A binder for this site has to cover hydrophobic and aromatic side chains while accommodating the histidines among them and the charged residues around them. Burying nonpolar surface is generally favorable, but a polar group that loses its water usually needs a new partner. The site spans helices and loops of a PRD domain-containing protein from Paenibacillus.

Target sequence, possibly one domain of the protein: MDRIERILHDIPAKTKADPDELEELRPMLHCLLAGSERIGLPLTDDRLLVIAIHLLGFARRRKQEESLPELEESMLDEVSPELAKLSRCTLRSYGELAEKAIDDAEVFYLTVHFEAARNQ

The starting design is an 87-residue minibinder: MTKLQKKVEKKLKKELGKIPHLSKEAIQYATDSIVESVPDDVGPFVFNALVNYFIYLADRNKDPKEFQAALDEVVAILKGEFGKGAN

Predicted complex (target, then binder):
């Protein structure tokens, strides 16, 4: 079983996700892993599982037209631009036709996962 | 406990206490887990954003498995050395 398939298999043990939701995650996980490898960001399976569950939340918020708590101005200055770029690329791979602007909050809260991974 | 940990404990108990589906036991467990994970040098703005993020997730995730997953997410972020000021 390849790495993405292991992660997708483990999500239902942690949260209530249906098969259609798991399929929505697949493109984001592929983009995330390709991007993390390109920049040398190590992601353990445990960290990737936590990030995948976050991405499930993102997909659900998109469908419900719901937003994360609003950021204070300049919060994106607190994270690496390189890691924020990885976040934007990852989030853009979800439903490309529907997204032209990604909320700064979505970028920030995904990026903090990459910041935590880089410092482990 | 540090001054930051006490402030976080107070905020979490107050704000989580407003959520009708959370038991006192769940609130105490989540609060203890987050307080234990607070790094000594986390930036106050980033940390407040993460606390607000957890409160948001706890309000939305009524199922115990999903509540635990939300807590695990925030704890995983906090256990990274985030907010050290590197750019």
């Amino acid at each position: 079983m390849d790495r993405i398939e292991r992660i997708l298999h483990d999500i239902p043990a942690k949260t209530k996700a249906d098969p259609d939701e798991l399929e929505e995650l697949r493109p984001m996980l592929h983009c995330l892993l390709a991007g993390s490898e390109r920049i040398g960001l190590p992601l353990t399976d445990d960290r990737l599982l936590v990030i995948a569950i976050h991405l499930l939340g993102f997909a659900r918020r998109r469908k419900q037209e719901e937003s994360l708590p609003e950021l204070e101005e300049s919060m994106l200055d607190e994270v690496s631009p390189e890691l924020a770029k990885l976040s934007r690329c990852t989030l853009r791979s979800y439903g490309e036709l529907a997204e032209k602007a990604i909320d700064d909050a979505e970028v920030f809260y995904l990026t903090v996962h990459f910041e935590a991974a880089r410092n482990q | 406990m540090t001054k930051l940990q006490k402030k976080v404990e107070k905020k979490l108990k107050k704000e989580l206490g407003k959520i009708p589906h959370l038991s006192k036991e769940a609130i105490q467990y989540a609060t203890d887990s987050i307080v234990e994970s607070v790094p000594d040098d986390v930036g106050p703005f980033v940390f407040n954003a993460l606390v607000n993020y957890f409160i948001y997730l706890a309000d939305r995730n009524k199922d115990p498995k999903e509540f635990q997953a939300a807590l695990d997410e925030v704890v995983a972020i906090l256990k990274g050395e985030f907010g050290k000021g590197a750019n």

Every structure here, and every verdict on whether binding improves, worsens or holds, is computed rather than measured. Each trial mutates the running best, initially the starting design, and is compared with it. Residues belong to the binder unless identified as the target's.

Trial 1, E81Q, ranks level with the running best. In the loop after helix 4, E81 makes a backbone hydrogen bond to target N119, whereas Q81 only grazes target V112, E115, A116 and N119. Neither that bond nor the negative charge appears essential. The mutation is not kept.

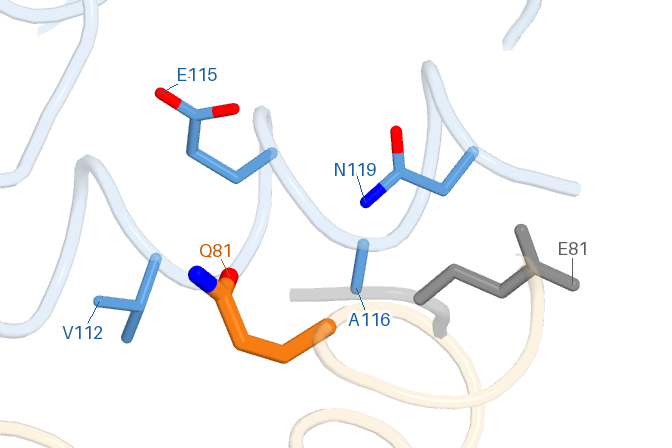
E81Q beside target V112, E115, A116 and N119, with the old side chain gray, the new one orange and target residues blue. These views use one predicted model apiece and draw its polar contacts as dashes; the text follows the consensus of the predictions, so the two can differ.

Trial 2, Y53W+A76R, ranks far lower. Beforehand, Y53 on helix 3 hydrogen-bonds to target H54 and lies against target L68 and Y109, while A76 on helix 4 makes a backbone hydrogen bond to target R47. The variant cannot be placed reliably. Tryptophan may be too bulky, or arginine may repel target R47, but the effects cannot be separated.

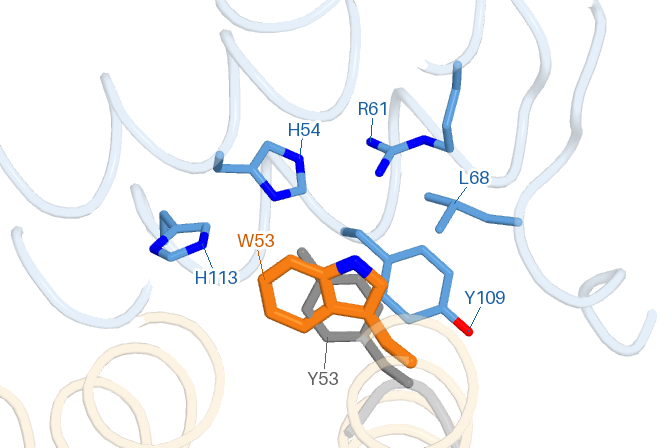
Y53W among target H54, R61, L68, Y109 and H113.

In trial 3, N52L+I77N is far inferior by the score. N52 on helix 3 only brushes target P69, while I77 on helix 4 rests on target V112 and H113. No dependable complex is predicted for the variant. Putting a polar amide into the isoleucine's packing site is a plausible cause, though N52L may contribute.

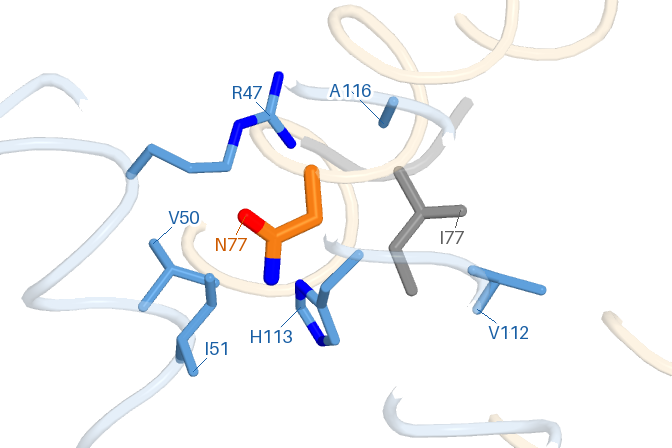
I77N laid onto the earlier design's pose, near target V50, V112, H113 and A116.

With I77F+E81T, trial 4 ranks lower. F77 meets target V112 and H113 as isoleucine does, and T81 exchanges the backbone bond to target N119 for contact with target A116. The ring may fit less comfortably, but the contacts do not explain the loss.

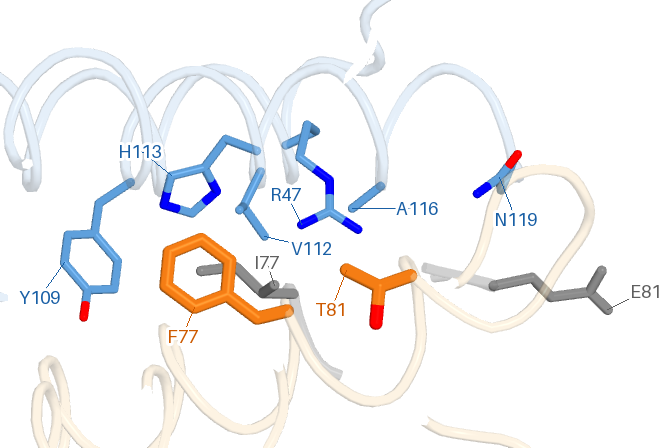
I77F+E81T with target V112, H113, A116 and N119.

Trial 5 makes E73S+F82Q and is inferior by the score. From helix 4, E73 lies against target V50 and hydrogen-bonds to target H54 and H113; the shorter serine loses both bonds. Loop position 82 has no lasting target contact before or after. Among other shifts, E81 moves near the like charge of target E115, while K84 forms a salt bridge to that residue. The lost histidine bonds are the likeliest cause.

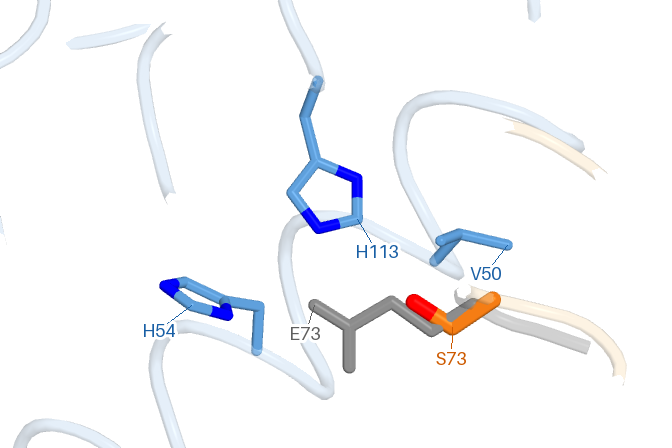
E73S facing target V50, H54 and H113.

L50R+E73V, in trial 6, ranks far lower. L50 on helix 3 starts in marginal contact with target V112, and the variant has no trustworthy placement. Valine cannot replace the hydrogen bonds from E73 to the target histidines, and arginine brings charge near a nonpolar surface, so either could be responsible.

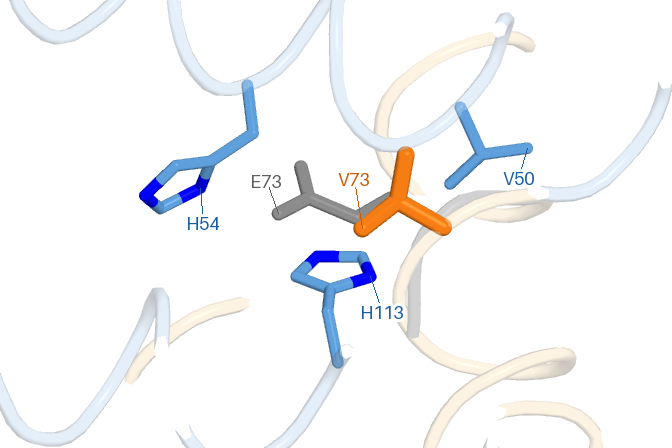
E73V laid onto the earlier design's pose, with target V50, H54 and H113.

Trial 7, A76M, ranks higher and becomes the running best. Where alanine offers a backbone hydrogen bond to target R47, methionine extends across target D46, R47 and V50. Its flexible side chain probably helps by covering the valine and the carbon portions of the two charged residues. The gain comes even though D63 loses contact with target K16.

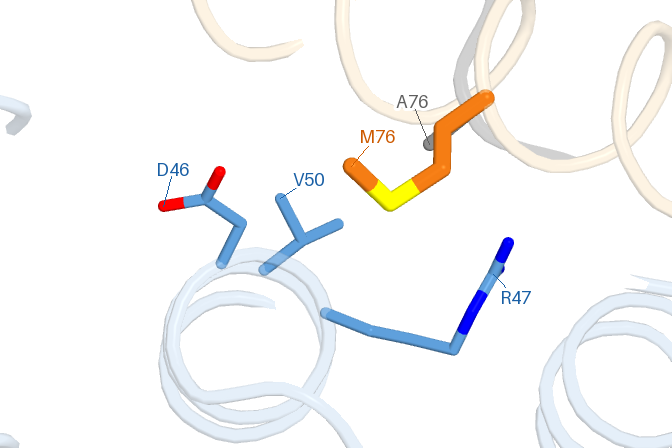
A76M against target D46, R47 and V50.

In trial 8, F45R+K84L is superior by the score, and both mutations are carried forward. F45 on helix 3 contacts target M75. Arginine keeps that contact, adding salt bridges to target E72 and E78 and a hydrogen bond to the backbone of target E73. In the loop, K84 has no stable partner, whereas L84 reaches target V79. Charge pairing, added nonpolar contact or both could account for the gain.

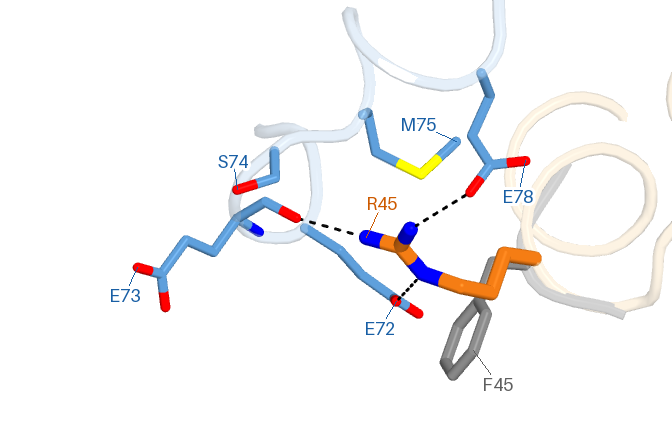
F45R with target E72, E73, S74, M75 and E78.

Trial 9 introduces Y53L+E81H and ranks far lower. The modelled complex is too uncertain to show new contacts. Leucine lacks both the hydroxyl that can bond to target H54 and the ring that lies against target L68 and Y109. Since position 81 gives up its bond to target N119 harmlessly in trial 1, suspicion falls on Y53L, although the new histidine may also be costly.

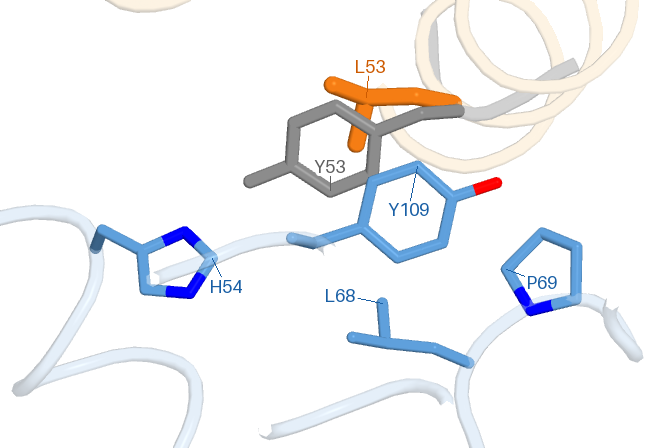
Y53L laid onto the earlier design's pose, among target H54, L68, P69 and Y109.

E81V+F82G ranks higher in trial 10, and the pair joins the running best. V81 settles against target A116, and G80 takes over from E81 in making a backbone bond to target N119. F82, which by now contacts target E115 and A116, gives way to a glycine that only skims target N119. A more flexible loop may seat the valine well, but neither mutation is tested alone.

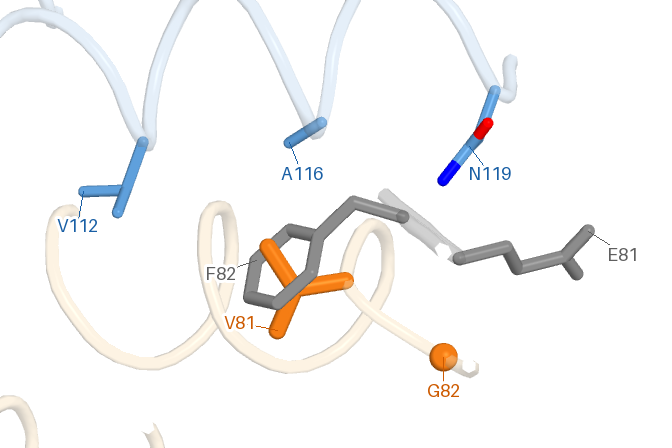
E81V+F82G with target V112, A116 and N119, the old binder laid onto the new pose.

Trial 11, Y53F+M76V, leaves the ranking about unchanged and is not kept. F53 loses the hydrogen bond but sits against target H54, L68 and Y109, suggesting that the ring matters more than the hydroxyl. V76 retains little of methionine's contact with target D46, R47 and V50. Elsewhere, D63 gains a salt bridge to target K16 as E66 releases target T15 and K16, so gains and losses may cancel.

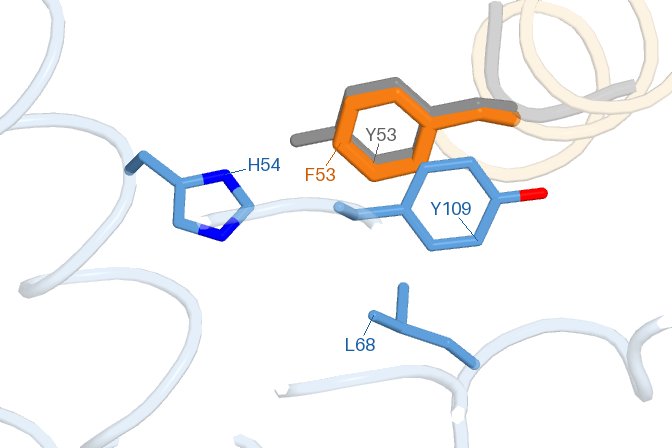
Y53F beside target H54, L68 and Y109.

In trial 12, I77L roughly ties with the running best, which keeps its isoleucine. Both side chains cover target V112 and H113, with small rearrangements in the following binder loop. At this size and hydrophobicity, the position of the branch seems to matter little.

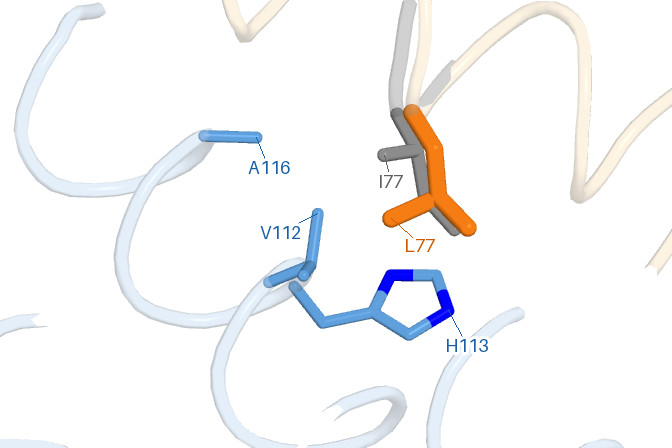
I77L against target V112, H113 and A116.

Trial 13, A49L+G85Q, is inferior by the score. A49 on helix 3 sits against target F108 and Y109, with a backbone bond to the latter. Leucine preserves these contacts and adds target L71 and M75, but V46 loses its packing against target E78, as does Y56 against target E66. Loop position 85 hardly reaches target E78 in either form. The larger residue at 49 may be displacing the helix.

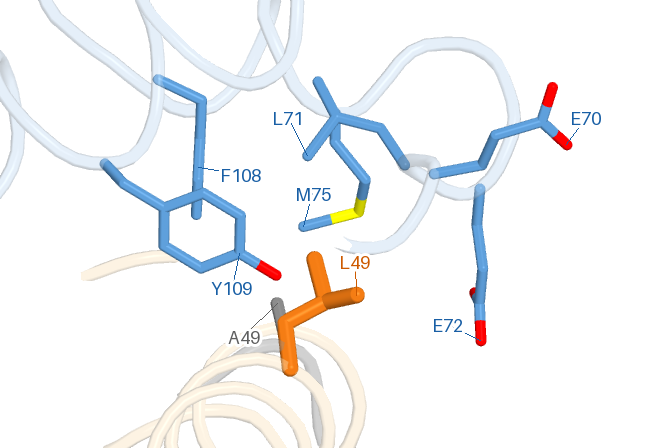
A49L among target L71, M75, F108 and Y109.

With L50R+K65D, trial 14 ranks far lower. In the running best, L50 leans on target Y109, while K65 on helix 4 bonds to the backbone of target P12 and lies along target A13 and K14. Both replacements make only glancing contact, and A49 loses its packing against target F108 and Y109. Arginine may disturb this aromatic patch, and aspartate cannot donate lysine's hydrogen bond. L50R has now figured in two large losses, neither time alone.

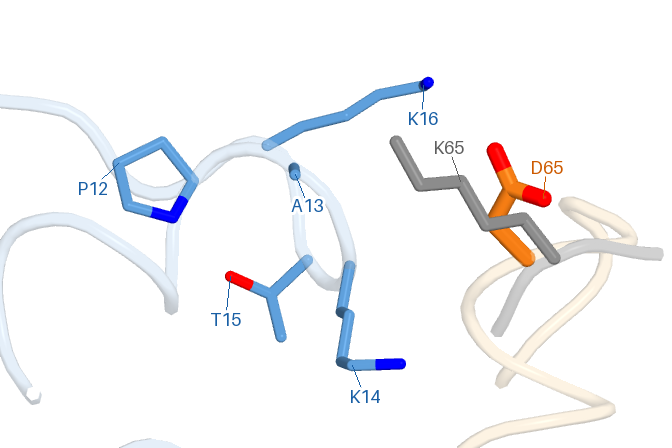
K65D alongside target P12, A13, K14, T15 and K16.

R45F+R60V, in trial 15, is about equal by the score and is not adopted. F45 keeps contact with target M75 but gives up the salt bridges to target E72 and E78. Further along helix 3, V60 loses arginine's bridge to target E66, from which Y56 also detaches. These possibly exposed ion pairs seem to add little net benefit, which cautions against crediting trial 8 to arginine alone.

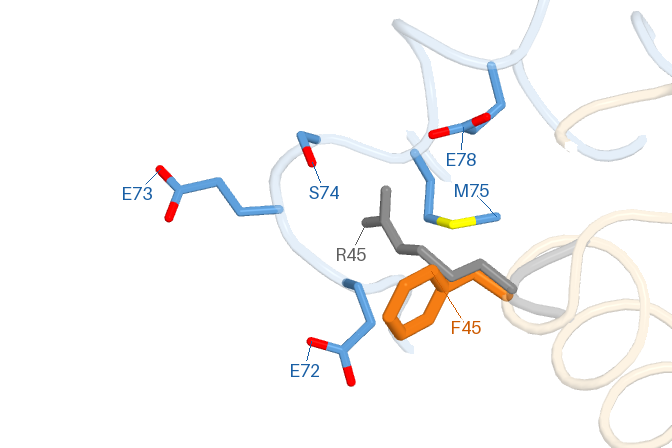
R45F near target E72, E73, S74, M75 and E78.

Trial 16, A69L, ranks about the same, so alanine stays. On helix 4, A69 scarcely reaches target K14, whereas leucine lies against target K14 and T15. Meanwhile K65 loses its contacts with target P12 and A13, so one grip on this target loop appears to replace another.

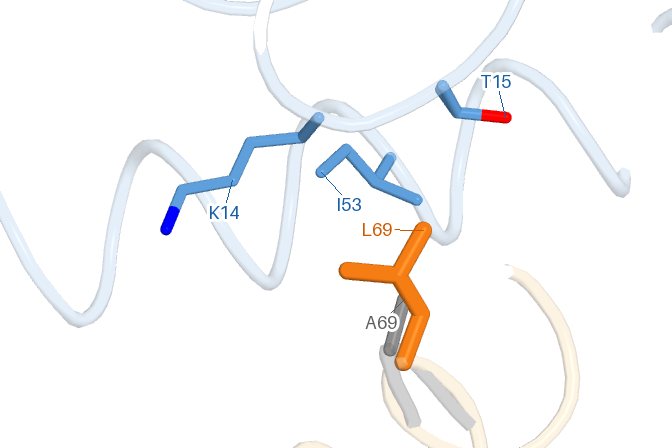
A69L with target K14, T15 and I53.

The overall best design is that of trial 10, carrying F45R+A76M+E81V+F82G+K84L. It ranks far higher than the start, and its interface is predicted with confidence.

Its sequence is: MTKLQKKVEKKLKKELGKIPHLSKEAIQYATDSIVESVPDDVGPRVFNALVNYFIYLADRNKDPKEFQAALDEVVMILKGVGGLGAN

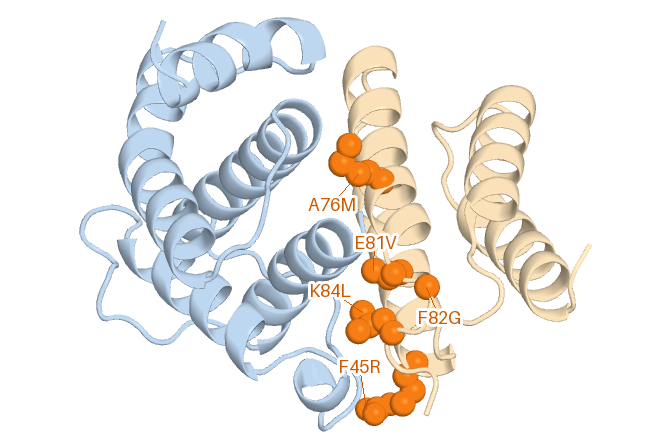
The whole final complex, with the target pale blue, the binder pale orange and side chains that differ from the start as orange spheres.

The predictions favor an interface carried by binder helices 3 and 4. On helix 3, they favor a small residue at 49 against target F108 and Y109, a nonpolar one at 50, and tyrosine or phenylalanine at 53. On helix 4, they favor glutamate at 73 to pair with target H54 and H113, methionine over alanine at 76, and isoleucine or leucine at 77. Lysine at 65 accompanies the best design, as does a loop with V81, G82 and L84, the last now resting against target E115. Only A76M is isolated as a gain; most other preferences are inferred from paired mutations.

The lower-ranked variants suggest avoiding bulk at 49, arginine at 50 or 76, tryptophan or leucine at 53, aspartate at 65, short side chains at 73, and asparagine or phenylalanine at 77. The salt bridges from 45 and 60 appear dispensable. Predicted binding seems to depend most on fitting side chains of the right size to the nonpolar surface while giving the target's histidines a polar partner.